# Mutations in a nanobody designed against RecX

The target was the regulatory protein RecX from Myxococcus xanthus.

Target sequence: MDEARGGPDKKKERGPKRPRKVSPTYLENAALHYLKRYAATKSQLQRVLLRRVDRSIKFHGGERGEALAWVEALVAKLVRNGLLNDEAYAQMKAHSLRASGRSTRVIAQKLRLKGVPAEVVAKKVADATHEVSEEDAARIWARKKRLGPFRTQPGTREENRKRDLAALARAGFSFGIAKKVIDSNPA

Starting nanobody, numbered sequentially: EVQLVESGGGVVQPGRSLRLSCAASGFTFRFNDLHWVRQAPGKGLEWIGNIVLRTFRNYNPSLKSLVTISRDDSTNTLYLQMNSLRAEDTAIYYCAKEGFGATSDNRLEALEYWGKGTLVTVSS

This is the structural model for those sequences.
Amino acid sequence: MDEARGGPDKKKERGPKRPRKVSPTYLENAALHYLKRYAATKSQLQRVLLRRVDRSIKFHGGERGEALAWVEALVAKLVRNGLLNDEAYAQMKAHSLRASGRSTRVIAQKLRLKGVPAEVVAKKVADATHEVSEEDAARIWARKKRLGPFRTQPGTREENRKRDLAALARAGFSFGIAKKVIDSNPA
Amino acid sequence: EVQLVESGGGVVQPGRSLRLSCAASGFTFRFNDLHWVRQAPGKGLEWIGNIVLRTFRNYNPSLKSLVTISRDDSTNTLYLQMNSLRAEDTAIYYCAKEGFGATSDNRLEALEYWGKGTLVTVSS
């Protein structure tokens, strides 16, 4: 029987929804729902599923080892059926980041944080650098952030040179690249 | 006990179509992942395709335009429709089920239960 669905005070005082007890079918549905909305690495999806396992066990009890085995089998099934592919994820993400002017350092960092294996990170960073050189990426970024030659107000470029170099350094570009871009003529 | 029984094989002329059936028993059919695999004479196993995760279909890219996999949950039957058959499609065709809890990333290694197969001969 439902608890009384009275006025706003009862609704405001309700805690988080009661987690469902995990099962192989529940975890399968959760994974498919997540993947419909988000691209994910193997590691990301494992993390999502394990959080649901841990919430379920905290509330309902149960054997964590068994649930971990279900997650492992499910993730393997998703990989062998092409629903998870870390190389494809890294390719898409690196391409998008590089097109937006991200440095190789930042691209590598973001891929590692998403759980992409180190050898795949190195390969996709190299591919991205081949597509767009580090200097060209820095120029894209500087144009987007209106740094150096891309500043819109005449006469502010020289007084902001140090600040603009620092901005490219914070974006992960080497000093040599930053200097080359900030000191260049507008394209 | 898990049983998979293939049928519908036989001799067929090139260019024709053929539909194979796999009658399944001993498990909850709609909750299990099912595959078609073939083995041509003197060749290794070739994965054709599957239905997994209840409704998700995958196909071997080299066969994708030639085959369709479907199932009927009311009769516990898996189907393989093959079109425009060629001599190289001559093979024993197997229905297979994934083992519970399989952790391999490889499709063929995940298959634990196999039928005896049905022979398809494409000959003029």

All structures and binding changes described here were predicted by computation, and none was measured.

## N50->L/S104->E/N106->V

The mutant N50->L/S104->E/N106->V was predicted to be severely damaging relative to the starting design. Binder N50, in CDR2, had hydrogen-bonded to RecX N81. In CDR3, S104 had made a backbone hydrogen bond to RecX R80, which N106 only grazed. A leucine side chain cannot replace the hydrogen bond of asparagine, but the mutant could not be placed reliably on the target, so the cause remained uncertain.

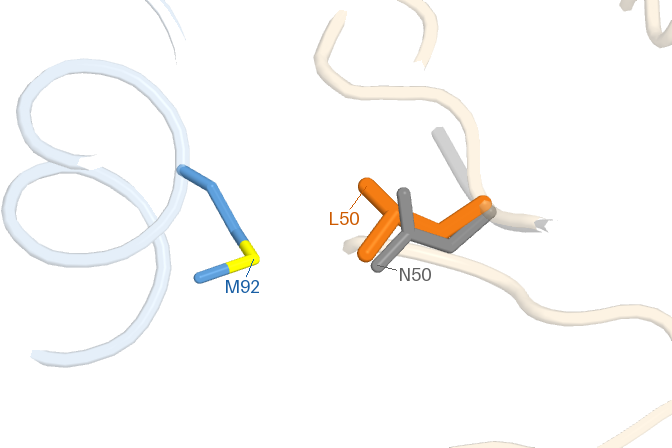
N50->L near RecX M92, with the old binder overlaid on the new pose, the old side chain in gray, the new in orange and the target residue in blue. Only one of the repeated predictions is pictured each time, with dashes for its possible hydrogen bonds; only those that persist from model to model count as bonds in the text.

## N50->Y/L53->D/D105->Y

The combination N50->Y/L53->D/D105->Y scored about level with the starting design and was not kept. The original residues had contacted RecX N81 (from position 50), E28, L32 and K77 (from 53), and V79 (from 105). The mutant sat elsewhere: Y50 hydrogen-bonded to RecX D183, D53 formed a salt bridge with RecX K180, and Y105 lay against RecX K162, L165, A166 and F175. The tie therefore said little about what the original site accepted.

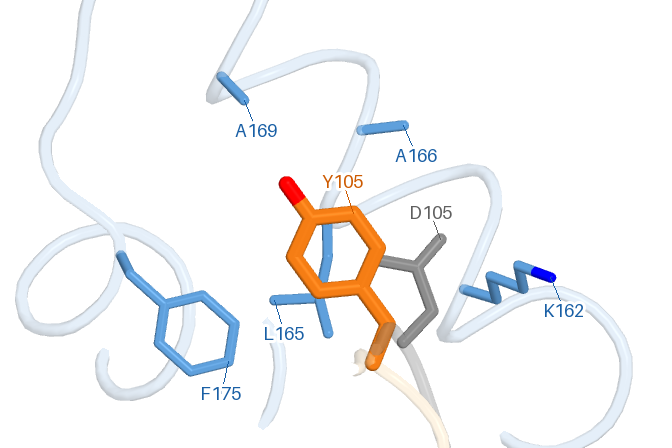
D105->Y among RecX K162, L165, A166, A169 and F175, with the old binder overlaid on the new pose.

## E98->Y/G101->Y/R107->Q

A large predicted loss followed from E98->Y/G101->Y/R107->Q, all in CDR3. Binder E98 had formed a salt bridge with RecX R80, while R107 had rested against that arginine and hydrogen-bonded to its backbone. Binder G101 had lightly touched RecX A73. Removing the charge that paired with R80 may have contributed, although no dependable model of the complex emerged to show it.

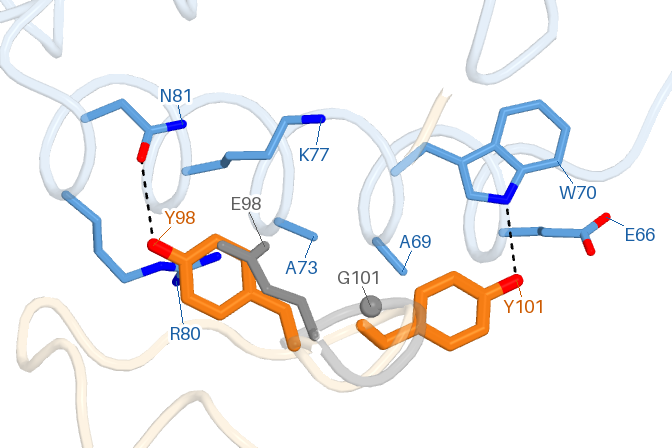
E98->Y/G101->Y with RecX A69, W70, A73, K77 and R80.

## V52->S/A102->G/D105->V

The mutant V52->S/A102->G/D105->V was expected to reduce affinity sharply. Binder V52 had packed against RecX N81 and D105 against RecX V79, while A102 had skimmed the target helix at A73, A76 and R80. Serine offers less nonpolar surface and glycine can loosen a loop, but with the new binding geometry unresolved, these were only possible causes.

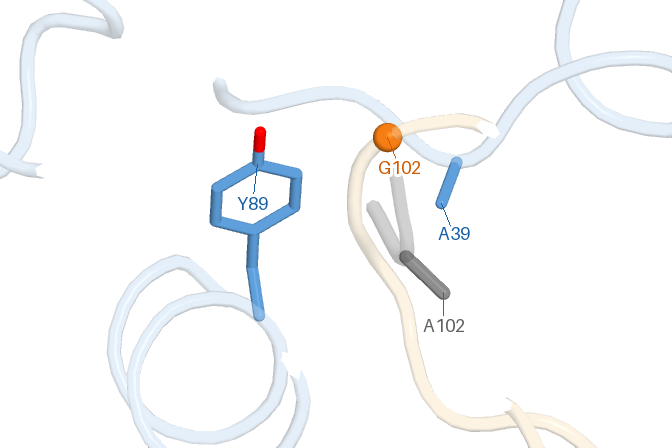
A102->G near RecX A39 and Y89, with the old binder overlaid on the new pose.

## A102->W/N106->E/A110->W

By the score, A102->W/N106->E/A110->W was far inferior to the starting design. All three original residues had lain near RecX R80, with A110 packed directly against it. Two tryptophans may have been too bulky for the space the alanines occupied, though the mutant gave no trustworthy structure in which to check this.

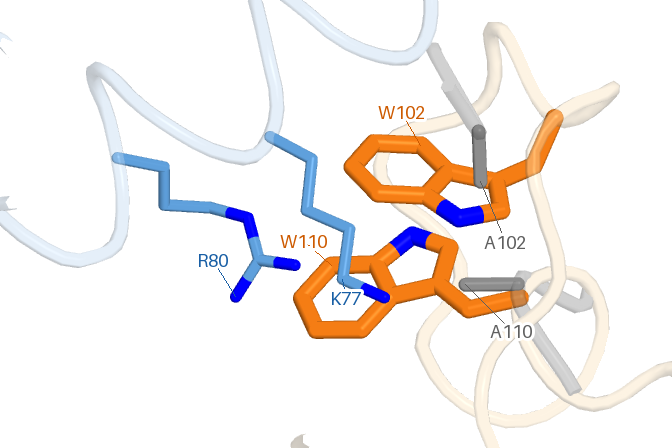
A102->W/A110->W near RecX K77 and R80, with the old binder overlaid on the new pose.

## F56->L/R107->E/A110->E

The mutations F56->L/R107->E/A110->E brought a large predicted loss. Binder F56 had covered RecX L83, and R107 and A110 had both leaned on RecX R80. Glutamates might seem natural partners for an arginine, yet no convincing complex formed in the model. One interpretation was that these two positions needed packing surface more than negative charge.

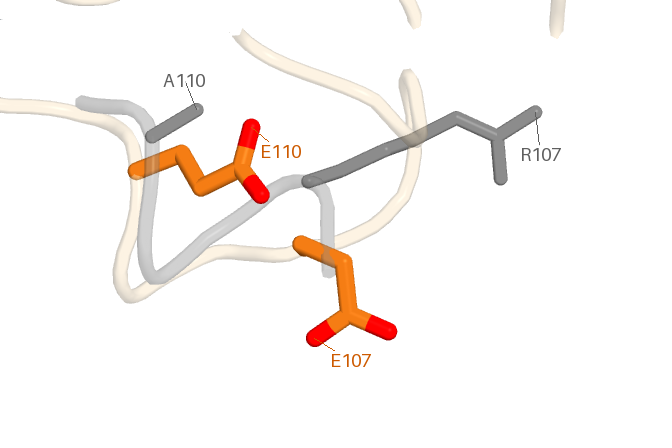
R107->E/A110->E, with the old binder overlaid on the new pose and no target residues drawn.

## T55->V/F100->P/A102->S

The mutant T55->V/F100->P/A102->S was predicted to be tolerated, leaving the starting nanobody as the best design so far. Binder S102 added a backbone hydrogen bond to RecX R80, and V55 brushed RecX L32 and K36, where threonine had made no lasting contact. However, P100 gave up the contact of phenylalanine with RecX P24, and binder N58 lost its hydrogen bond to RecX N81. These changes may have roughly cancelled.

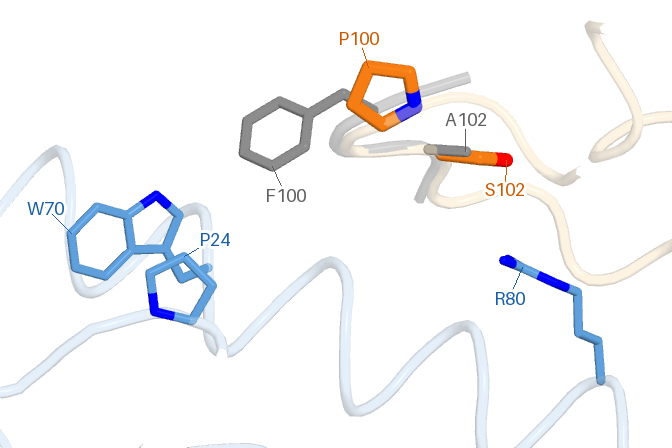
F100->P/A102->S with RecX P24, W70 and R80.

## F100->P/G101->L/D105->L

The combination F100->P/G101->L/D105->L was predicted to be advantageous and became the best design so far. Binder L101 packed against RecX A69, whereas glycine had only grazed A73. L105 reached RecX A76 as well as V79, the residue that aspartate had touched. P100 left RecX P24 and made only slight contact with A73.

The alanines and valine of this target helix offer a nonpolar surface, which plausibly suited the two leucines. Because the three mutations arrived together, none could be credited alone.

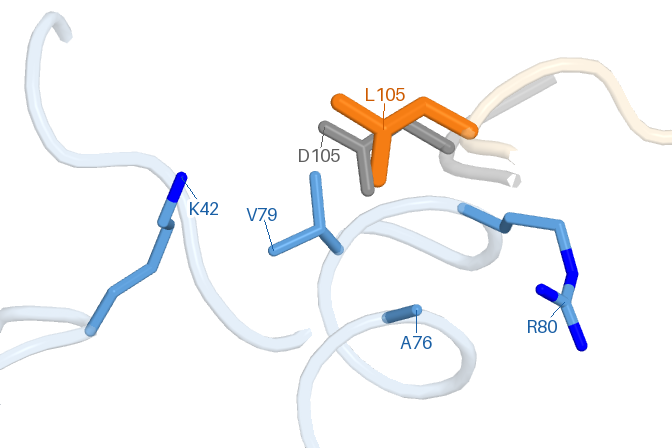
D105->L with RecX K42, A76, V79 and R80.

## N58->T/A102->S/R107->Y

Predicted affinity hardly changed with N58->T/A102->S/R107->Y, and the mutant was set aside. Each new residue behaved like its predecessor: T58 hydrogen-bonded to RecX N81, S102 skimmed the target helix, and Y107 packed against RecX R80 while bonding to its backbone. Binder position 107 thus appeared not to require a positive charge.

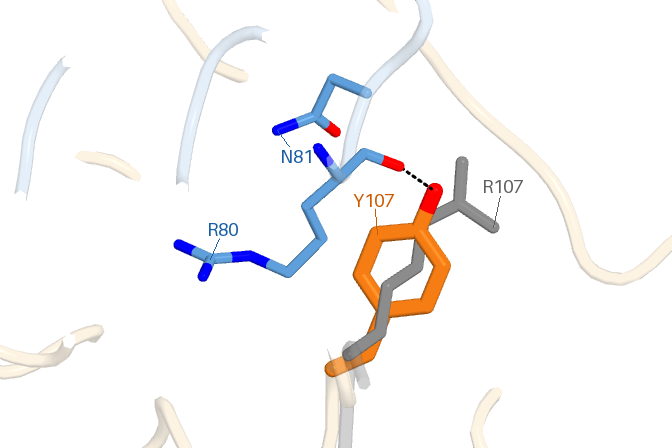
R107->Y beside RecX R80 and N81.

## V52->Y/L53->R/F56->I

The CDR2 mutant V52->Y/L53->R/F56->I was about neutral by the score and was not carried forward. Y52 kept the contact of valine with RecX N81, extended to K77 and L83, and hydrogen-bonded to E28. I56 still covered RecX L83. R53 exchanged the packing of leucine for a salt bridge with RecX E28 and a hydrogen bond to N29. Binder R54 meanwhile lost its own bridge to E28, suggesting that interactions had largely been traded for others.

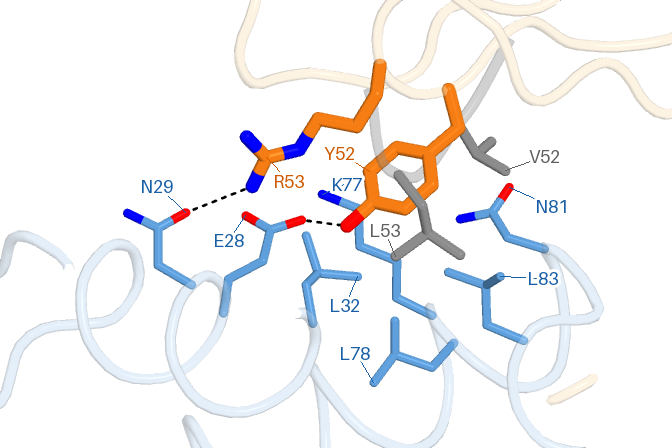
V52->Y/L53->R with RecX E28, N29, K77, N81 and L83, the old binder overlaid on the new pose.

## R54->T/F56->K/L105->Q

The mutant R54->T/F56->K/L105->Q was predicted to be highly damaging. It removed the arginine that had paired with RecX E28. It also put polar side chains where F56 had met RecX L83 and where L105 had met RecX A76 and V79. A poor match to these nonpolar patches was plausible, but no reliable placement was obtained and the three effects could not be separated.

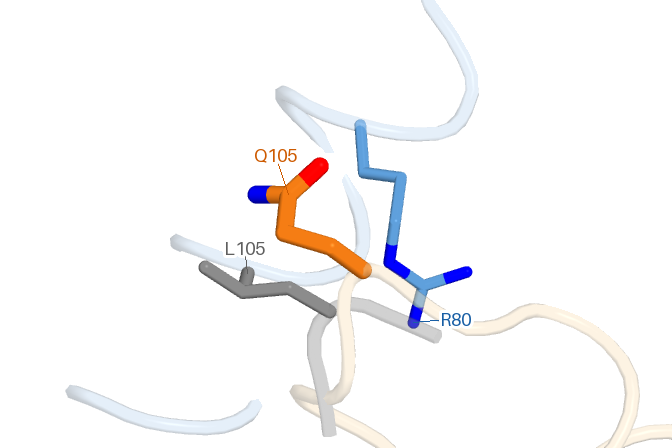
L105->Q near RecX R80, with the old binder overlaid on the new pose.

## T55->I/F56->Y/L101->G

With T55->I/F56->Y/L101->G, the nanobody was inferior by the score to the best design so far. Binder position 55 still made no lasting contact, and Y56 stayed against RecX L83. Restoring glycine at 101 removed the packing against RecX A69, and binder R54 lost its salt bridge with RecX E28. The result was consistent with a useful role for L101, without isolating it.

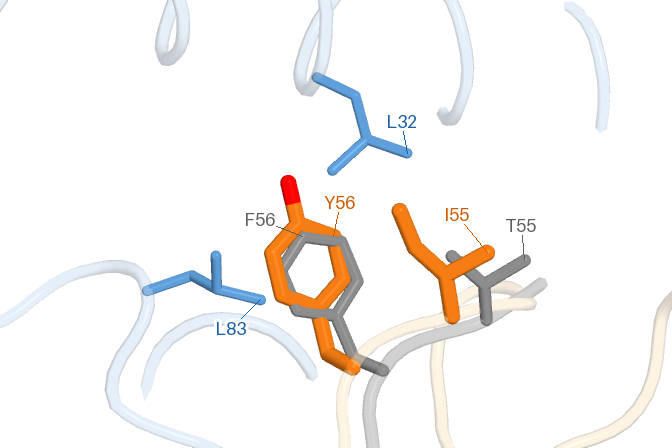
T55->I/F56->Y with RecX L32 and L83.

## V52->I/F56->L/A110->V

A slight predicted gain made V52->I/F56->L/A110->V the best design so far. I52 touched RecX K77 in addition to N81, while L56 and V110 preserved the contacts with RecX L83 and R80, respectively. Binder L101 gained RecX W70 and A73, and L53 shifted from RecX L78 and L83 to L32.

These modest changes of nonpolar shape may have refined the fit. Since F56->L was accommodated here, the earlier predicted loss that included it more likely arose from the accompanying glutamates.

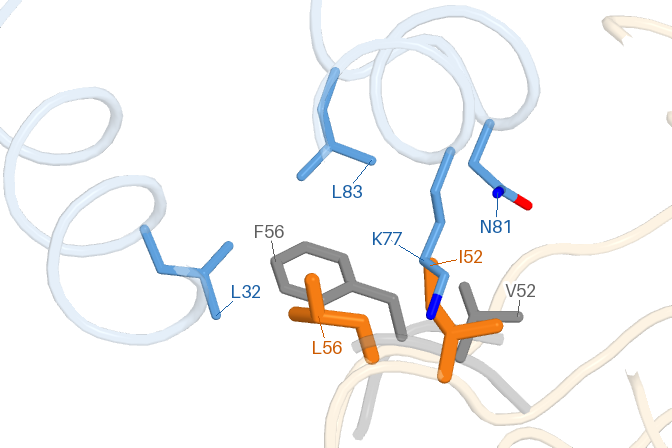
V52->I/F56->L with RecX L32, K77, N81 and L83.

## F31->D/N58->T/R107->Y

The mutant F31->D/N58->T/R107->Y was expected to enhance affinity slightly and was kept. In its parent, binder N58 had only grazed RecX N81, and R107 had packed against RecX R80 without a hydrogen bond. T58 and Y107 restored the bonds to N81 and the R80 backbone, although binder R54 lost its bridge to RecX E28.

The same two mutations had been part of a neutral mutant when those bonds were already present, so their value may have depended on the background. Position 31, in CDR1, had no persistent contact before or after, and contacts could not explain any part it played.

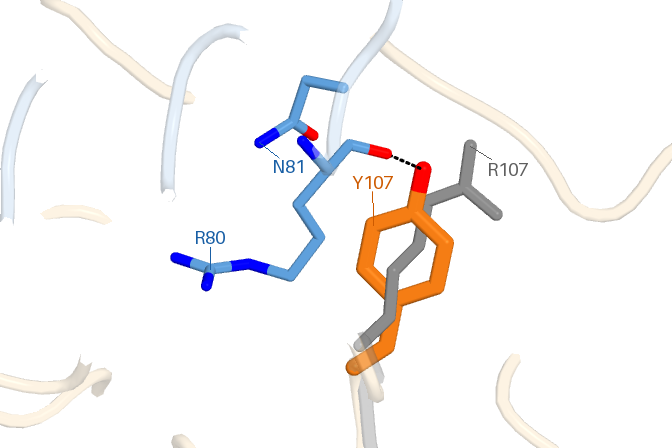
R107->Y with RecX R80 and N81.

## The resulting design and the preferences of RecX

The best design overall carried F31->D/V52->I/F56->L/N58->T/F100->P/G101->L/D105->L/R107->Y/A110->V. It was far superior to the start by the score, and its interface was predicted with moderate confidence.

Final sequence: EVQLVESGGGVVQPGRSLRLSCAASGFTFRDNDLHWVRQAPGKGLEWIGNIILRTLRTYNPSLKSLVTISRDDSTNTLYLQMNSLRAEDTAIYYCAKEGPLATSLNYLEVLEYWGKGTLVTVSS

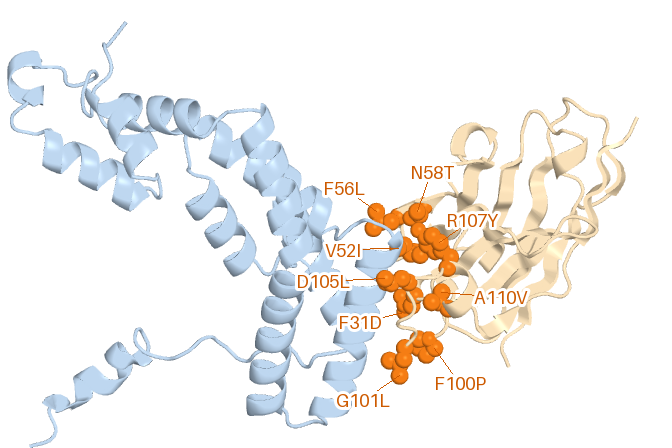
The whole final complex, with RecX in pale blue, the nanobody in pale orange and side chains that differ from the start as orange spheres.

The predictions favored an interface centered on RecX K77, R80 and N81. Acidic binder residues D33 and E98 paired with K77 and R80, respectively, and the small polar N50 and T58 hydrogen-bonded to N81. Target R80 was further held by a backbone hydrogen bond from S104, by the compact nonpolar V110, and by Y107, which could both pack and hydrogen-bond.

Around this center, the predictions favored aliphatic side chains. In CDR2, I52 met RecX N81, L53 met E28, L32 and K77, and L56 met L83. In CDR3, L101 met RecX A69 and W70, and L105 met V79 and R80.

The disfavored combinations removed binder E98, put tryptophans or extra glutamates around target R80, placed polar residues at binder positions 52 or 56, or replaced the leucines at 101 and 105 with glycine and glutamine. Each of these changes was tested alongside others, so the predictions argued for caution with them without establishing their separate costs.